Biochemist: A binder has to displace water from its site, covering nonpolar side chains without leaving polar groups buried and unpaired. Our site, on a DUF5666 domain-containing protein, has both kinds, spread over a short helix, several strands and their loops. The binder is a nanobody.

The target sequence is: MSLPNLDRLVATKGTKLVNDTTEVTATIAGIFVLEDTVFTSIKVSGTDAKSTYITTPATAIKAGALITGQGVLFSGVKLTSGSVNLILG

The starting nanobody is: EVQLVESGGRLVRTGGSLRLSCAASGFTSSIIAMGWFRQAPGKEREVVAAIDYLLLRTWHADSVKGRFTISRDNAKNTVYLQMNSLKPEDTAVYYCAAKAYVFETRGPSEYWGQGTQVTVSS

Computed backbone of the complex, before any changes:
Amino acid sequence: MSLPNLDRLVATKGTKLVNDTTEVTATIAGIFVLEDTVFTSIKVSGTDAKSTYITTPATAIKAGALITGQGVLFSGVKLTSGSVNLILG
Amino acid sequence: EVQLVESGGRLVRTGGSLRLSCAASGFTSSIIAMGWFRQAPGKEREVVAAIDYLLLRTWHADSVKGRFTISRDNAKNTVYLQMNSLKPEDTAVYYCAAKAYVFETRGPSEYWGQGTQVTVSS
Repeated sequence: MSLPNLDRLVATKGTKLVNDTTEVTATIAGIFVLEDTVFTSIKVSGTDAKSTYITTPATAIKAGALITGQGVLFSGVKLTSGSVNLILG
Repeated sequence: EVQLVESGGRLVRTGGSLRLSCAASGFTSSIIAMGWFRQAPGKEREVVAAIDYLLLRTWHADSVKGRFTISRDNAKNTVYLQMNSLKPEDTAVYYCAAKAYVFETRGPSEYWGQGTQVTVSS
């Protein structure tokens, strides 16, 4: 059975694959890590806040992780390496 | 894989209160939403309340607003439904459901508990 109306409750507008080092500017509800990934930046309101959301920012984040702003939307993401799906908000 | 177990359903009198619990286990770090659904005999399953794990927002169906409250225990991956001012029409099997982002499918999947019976007597 599908979960009707659950999509209304999760403010998602689809996903965007990021697998290069080009910065993506978007309204981002979450970041799902597809392969071990190192981030250059994770922005909130245009300002890098990576160290707030990743305690060891030089270390690759393992595939399968979900990074959220804990109620805050991200405004941009840039990778050093790896691949992620952005859950658009 | 995500597994969900509901508990707390029982017989209560009209006007009474009851708290349902749903414990999530498995790969719970990938959960993006959880909710409560109910199904009365002969009726279709309907959404009662939900919580958005990405934005930490809650939603309640109009039929239960002001009476039911969904909440979350951050430490235990447990979701609750506090049900106050219960009416006979709230009688149903209550199901916990979760939406989780699954690496193998590269997208969200839906998971359901087995249900817990709530019966509200006149």

How do the two meet?

Structural biologist: All the structures and outcomes here are computed, and none is measured. Numbering runs sequentially along each chain, with no antibody scheme. The nanobody's CDR3 reaches from the target's helix, around L6, to its strand residues F32 and I87. CDR2 covers target L9, V10, A29 and the loop around G71, while the framework meets the target's N-terminal stretch. Each mutant is compared with the parent, meaning the best design so far.

Biochemist: What does L to R at position 55, in CDR2, do?

Structural biologist: It is predicted to strengthen binding. The leucine rests against target L73, whereas the arginine makes a hydrogen bond to the backbone of target A11. A long side chain ending in hydrogen-bond donors probably suits this spot because backbone carbonyls lie within reach. This mutant becomes the parent.

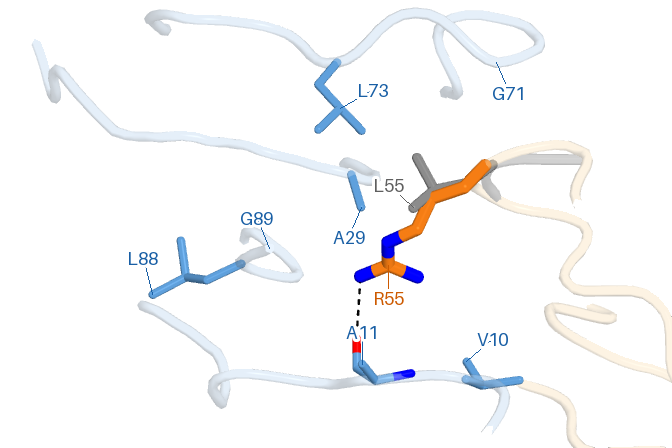
L to R at position 55 near target A11 and L73, with the old side chain in gray, the new one in orange and target residues in blue. Only one of the repeated predictions is pictured each time, with dashes for its possible hydrogen bonds; the text goes by what most predictions agree on, which may be fewer bonds.

Biochemist: And next door, L to P at position 54?

Structural biologist: That change is predicted to weaken binding. The leucine touches target A29 and I87. Proline keeps A29 and forms a backbone hydrogen bond with target G71, but loses I87, and the nanobody's R55 loses its bond to target A11. The new bond apparently cannot make up for those losses, so L54 stays.

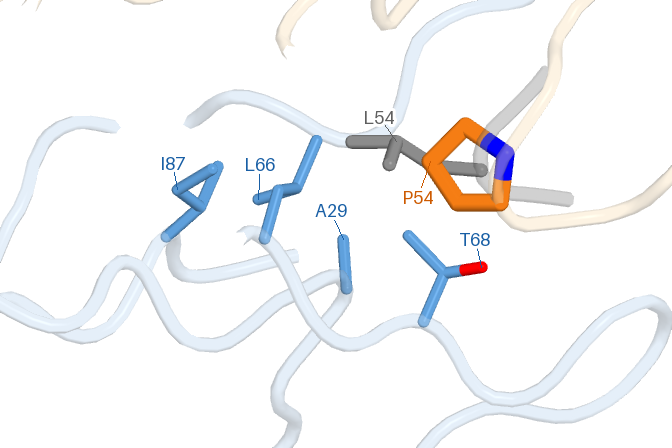
L to P at position 54, with target A29, L66, T68 and I87.

Biochemist: In CDR3, how does F to M at position 103 fare?

Structural biologist: Binding is predicted to strengthen. Methionine keeps the phenylalanine's contacts with target F32, L34 and A63 and adds G64. The nanobody's R106 also gains a backbone hydrogen bond to target N85. A flexible nonpolar chain may follow this surface better than a rigid ring. M103 is carried forward.

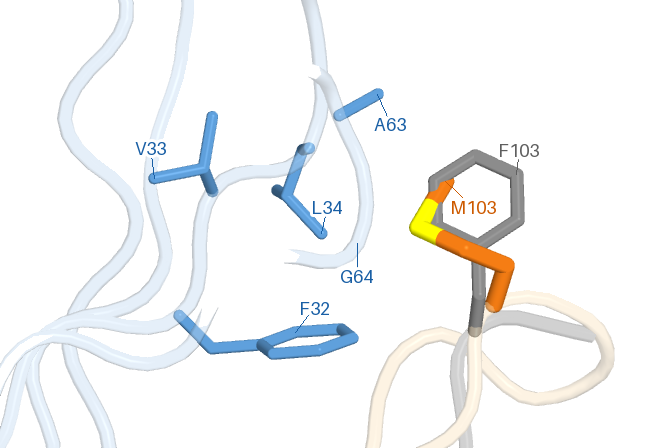
F to M at position 103, with target F32, L34, A63 and G64.

Biochemist: What about K to F at position 99, in the same loop?

Structural biologist: The phenylalanine is predicted to strengthen binding. Lysine touches target L6 and forms a salt bridge with target D7. The ring gives up that bridge and lies against target L3, N5, L6 and L9. Burying a charge among leucines is costly, so covering them with a nonpolar group is plausibly worth more than the ion pair. F99 joins the parent, in which R55 now bonds to the backbone of target L88 instead of A11.

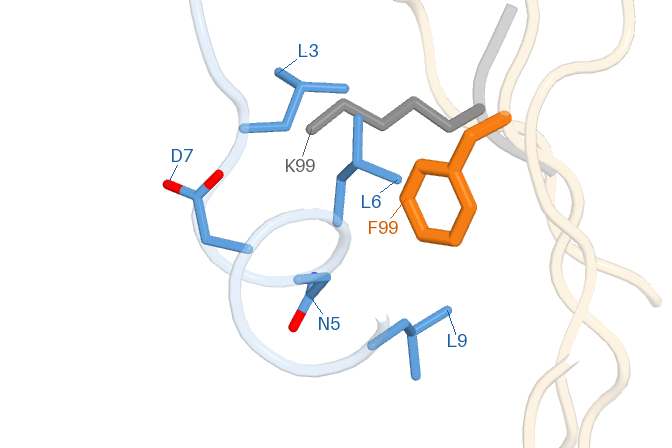
K to F at position 99, with target L3, N5, L6, D7 and L9.

Biochemist: What happens with V to I at position 102?

Structural biologist: Predicted binding is essentially unchanged. Either residue at this CDR3 position only grazes target F32, so the extra carbon seems to find little to cover. The parent keeps its valine.

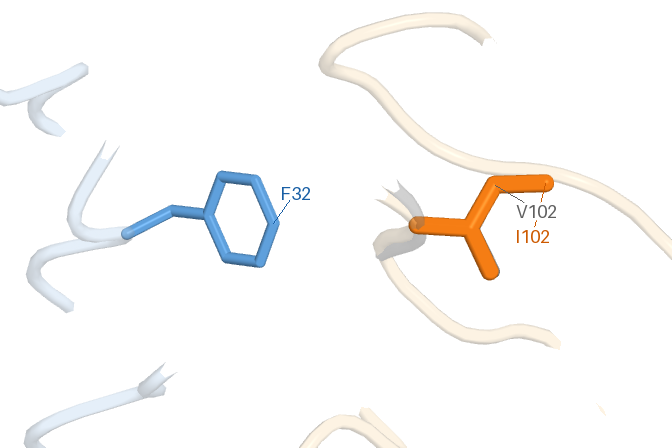
V to I at position 102, beside target F32.

Biochemist: Further along CDR3, R to W at position 106?

Structural biologist: This mutant is predicted to weaken binding sharply. Both side chains touch target L34, but the backbone hydrogen bond to target N85 disappears with tryptophan. The nanobody's F37 and A50 also lose contact with target L9. The bulky indole may keep the loop from settling, with effects as far away as the helix. The change is dropped.

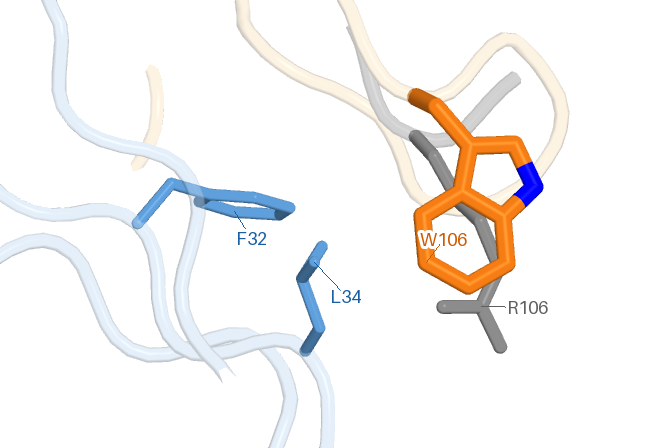
R to W at position 106, with target F32 and L34.

Biochemist: And E to Y at position 110, near the end of CDR3?

Structural biologist: Tyrosine is predicted to weaken binding. The glutamate touches target L3 and hydrogen-bonds to target N5. The ring meets target L6 instead, the nanobody shifts, and its F99 comes away from target N5 and L9. I infer that the glutamate helps hold CDR3 in register with the helix. E110 remains.

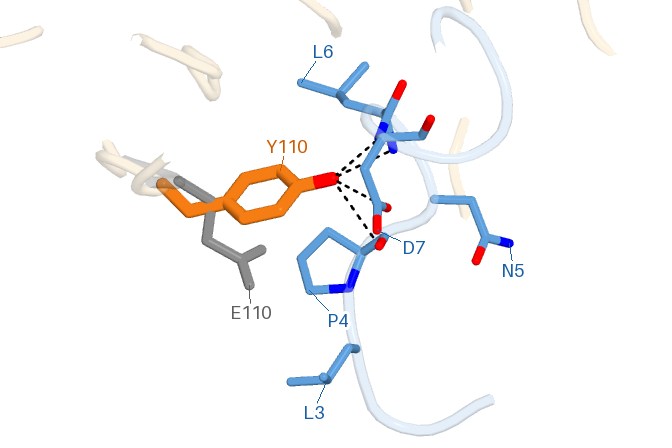
E to Y at position 110, with target L3, N5 and L6.

Biochemist: How about Y to N at position 101, also in CDR3?

Structural biologist: Binding is predicted to weaken greatly. The tyrosine spans target F32 and I87, while asparagine reaches only F32. The nanobody moves, and its R55 loses the bond to target L88. A small polar amide is probably a poor cover for these nonpolar strand residues, and the parent stands.

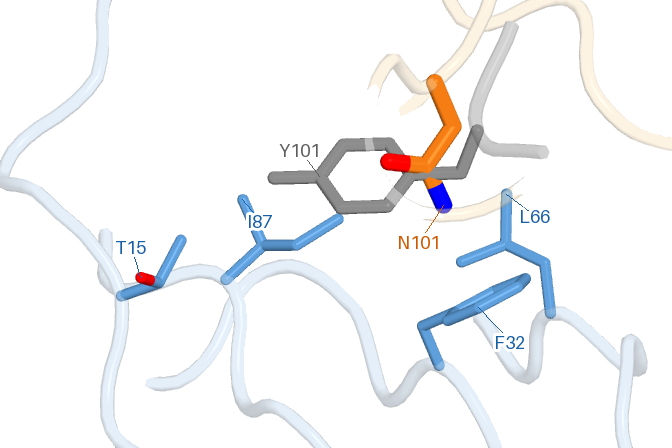
Y to N at position 101, with target T15, F32, L66 and I87.

Biochemist: What does Y to I at position 101 give?

Structural biologist: It too is predicted to weaken binding, though less severely. Isoleucine touches both target F32 and I87, as tyrosine does, while the nanobody's P108 loses target L3. Nonpolar character seems to supply only part of what is needed, and the broad ring may supply the rest. Y101 is kept.

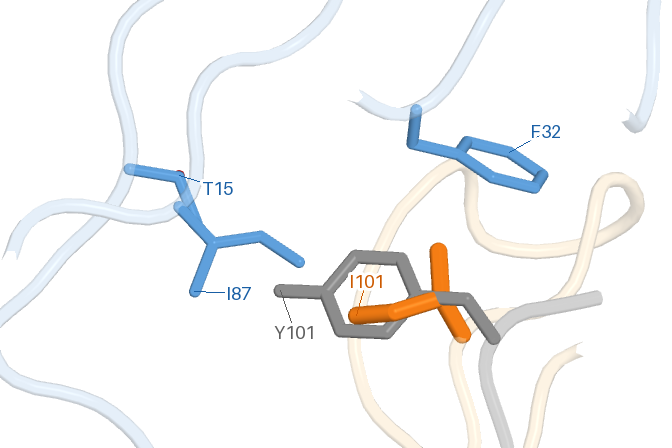
Y to I at position 101, with target T15, F32 and I87.

Biochemist: Staying in CDR3, what of P to I at position 108?

Structural biologist: The change is predicted to weaken binding. Proline sits against target L3 and L6, and isoleucine retains only L6. Elsewhere, the nanobody's Y101 trades target I87 for N85, and its R55 lets go of target L88. Proline restricts the backbone, which may keep the loop in a useful shape. It stays in the parent.

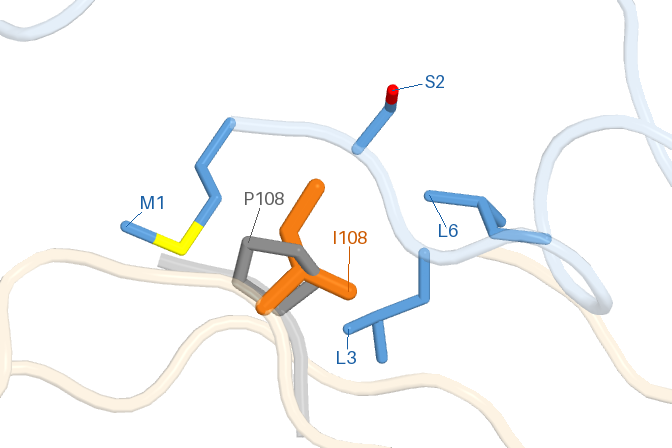
P to I at position 108, with target M1, S2, L3 and L6.

Biochemist: Back in CDR2, A to W at position 50?

Structural biologist: That is predicted to weaken binding. Alanine touches target L9, and tryptophan both keeps the contact and hydrogen-bonds to that residue's backbone. But the nanobody repositions, separating its F37 from target L9, its D52 from target V10 and its R55 from target L88. Making room for the indole appears to cost more than the local gain, so A50 is retained.

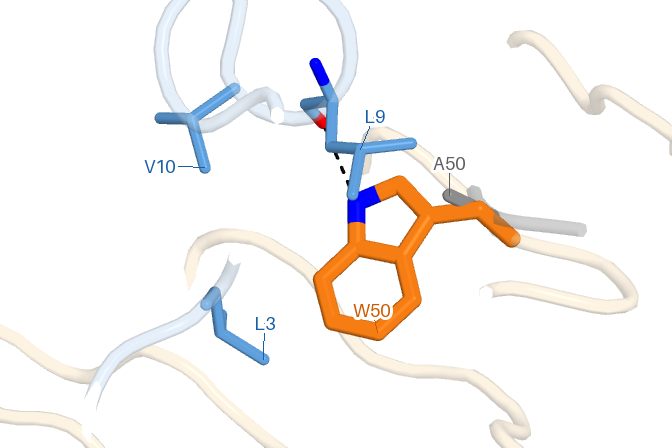
A to W at position 50, with target L3, L9 and V10.

Biochemist: How does R to Q at position 55 compare with the parent?

Structural biologist: Glutamine is predicted to weaken binding. It lacks the arginine's hydrogen bond to the backbone of target L88 and lies against target L73, as the original leucine does. Glutamine can donate hydrogen bonds too, so arginine's reach or charge is the likely difference. R55 stays.

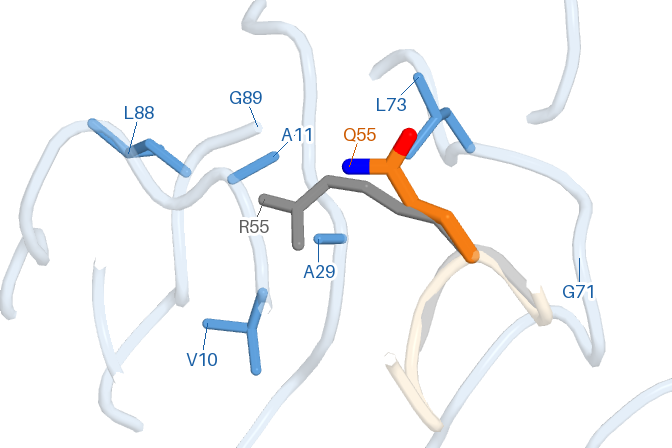
R to Q at position 55, with target A11, L73 and L88.

Biochemist: And V to Y at position 102?

Structural biologist: Here binding is predicted to weaken. Like valine, tyrosine hardly meets target F32, so its own contacts do not explain the result. The nanobody's P108 loses target L3 and L6, and its F99 loses target N5, suggesting that a much larger residue disturbs the rest of CDR3. The valine remains.

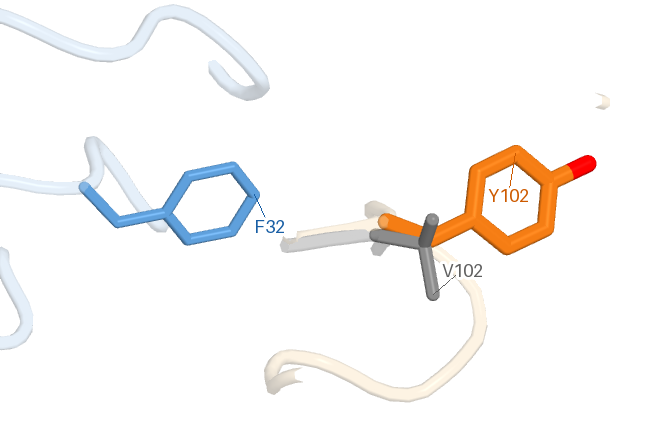
V to Y at position 102, beside target F32.

Biochemist: In CDR1, what comes of G to M at position 35?

Structural biologist: The methionine is predicted to weaken binding. Glycine only brushes target L9, while methionine presses against target L6 and L9. However, the nanobody's F37 and F99 both lose target L9. The new side chain seems to compete for a surface that its neighbors already cover, and the parent keeps glycine.

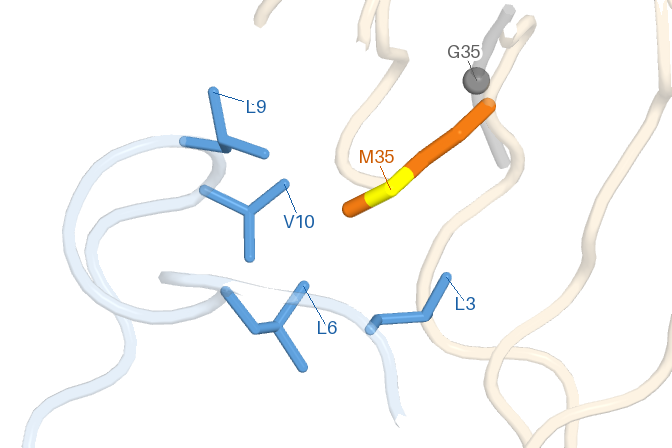
G to M at position 35, with target L3, L6, L9 and V10.

Biochemist: What about R to K at position 106?

Structural biologist: This change is predicted to strengthen binding. Lysine keeps both the contact with target L34 and the backbone hydrogen bond to target N85, so the contacts offer no explanation. A slimmer side chain may fit more easily, which would agree with the tryptophan result, but that is conjecture. K106 passes into the parent.

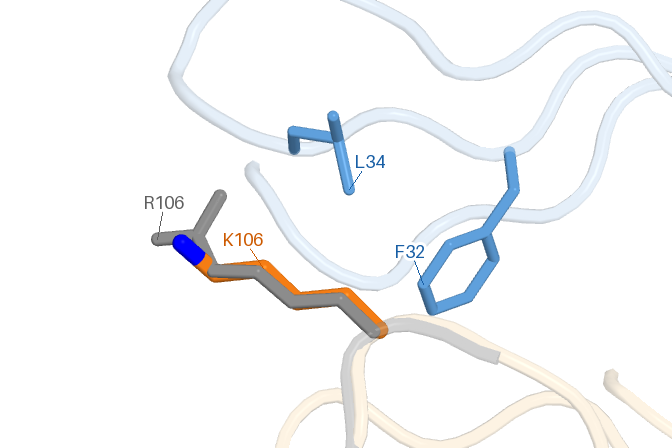
R to K at position 106, with target F32 and L34.

Biochemist: How does A to F at position 50 turn out?

Structural biologist: It is predicted to weaken binding. The ring touches target L9, as alanine already does, while the nanobody's I32 loses target L6, its R45 loses a backbone hydrogen bond to target R8, and its R55 switches from target L88 to V10. Together with the tryptophan mutant, this suggests little room for an aromatic ring here. Alanine stays.

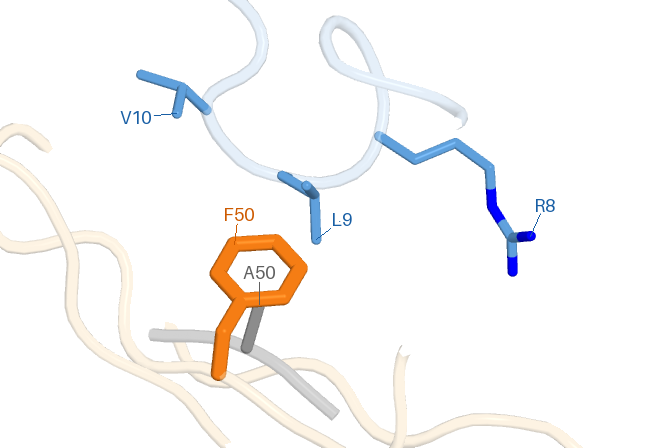
A to F at position 50, with target R8, L9 and V10.

Biochemist: And Y to V at position 101?

Structural biologist: Valine is predicted to weaken binding. It keeps target F32 and I87 and even adds L66, but the nanobody sits differently and loses its hydrogen bonds to target R8 and L88. Bringing a short side chain onto this patch may pull other parts out of place. The parent keeps tyrosine.

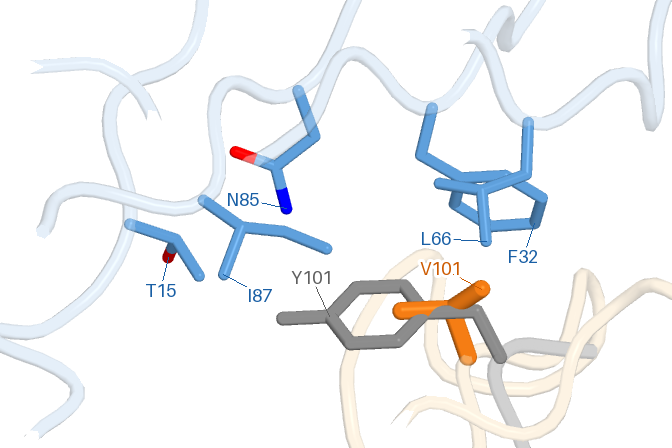
Y to V at position 101, with target F32, L66, N85 and I87.

Biochemist: What does L to S at position 54 do?

Structural biologist: It is predicted to weaken binding severely. The leucine covers target A29 and I87, but the serine mutant cannot be placed reliably on the target, so its contacts are unknown. Given the proline result as well, a sizeable nonpolar side chain probably matters here. L54 is retained.

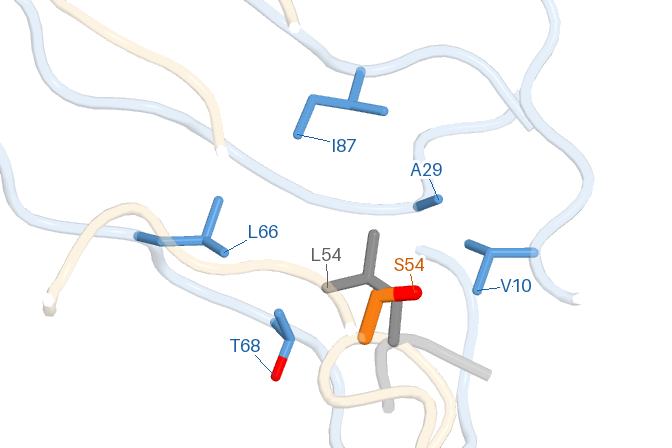
L to S at position 54, with target V10, A29, L66 and I87.

Biochemist: And M to V at position 103?

Structural biologist: Binding is predicted to weaken by a wide margin. Methionine reaches target F32, L34, A63 and G64, whereas valine touches only F32. Phenylalanine also reaches most of that patch, so length seems to matter along with nonpolar character. The methionine stays.

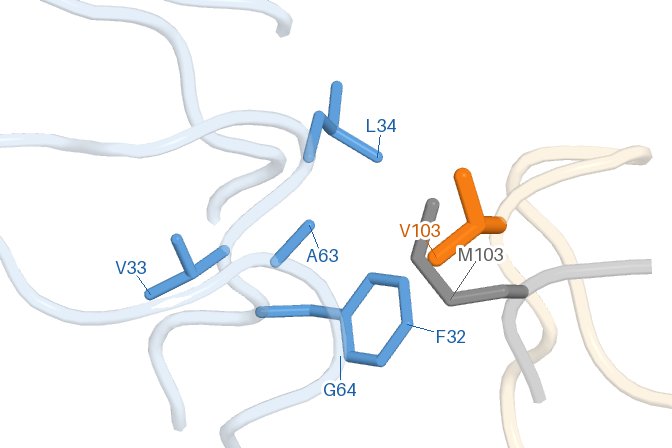
M to V at position 103, with target F32, L34, A63 and G64.

Biochemist: Which design comes out best overall?

Structural biologist: The one combining L to R at position 55, K to F at position 99, F to M at position 103 and R to K at position 106. Together these changes are predicted to strengthen binding greatly over the start, and the interface is modelled with confidence.

Its sequence is: EVQLVESGGRLVRTGGSLRLSCAASGFTSSIIAMGWFRQAPGKEREVVAAIDYLRLRTWHADSVKGRFTISRDNAKNTVYLQMNSLKPEDTAVYYCAAFAYVMETKGPSEYWGQGTQVTVSS

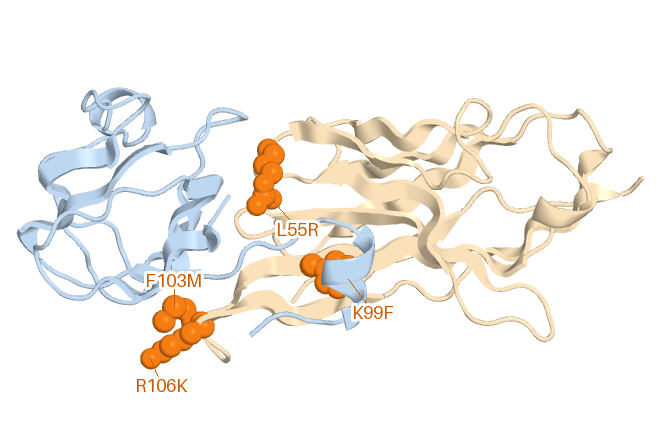
The whole final complex, with the target in pale blue, the nanobody in pale orange and the side chains that differ from the start as orange spheres.

Biochemist: So what does this target want from a binder?

Structural biologist: The predictions favor well-fitted nonpolar cover on two patches. On the helix side, the nanobody's aromatic F99 covers target L3, L6 and L9, supported by its P108 and framework F37 and V47. On the strand side, they favor leucine at 54 against target A29 and I87, tyrosine at 101 across target F32 and I87, and a long, flexible methionine at 103 reaching target L34, A63 and G64.

Around those patches they favor particular polar residues: arginine at 55 to reach the target's backbone, glutamate at 110 to pair with target N5, and lysine at 106, which lies on target L34 while its backbone bonds to target N85.

They argue against shorter or small polar side chains at nanobody positions 54, 101 and 103, against lysine at 99 despite its salt bridge, and against large additions at 35, 50 and 102 or aromatic rings at 106 and 110. Above all, they disfavor gaining a local contact at the expense of those the neighboring residues already make.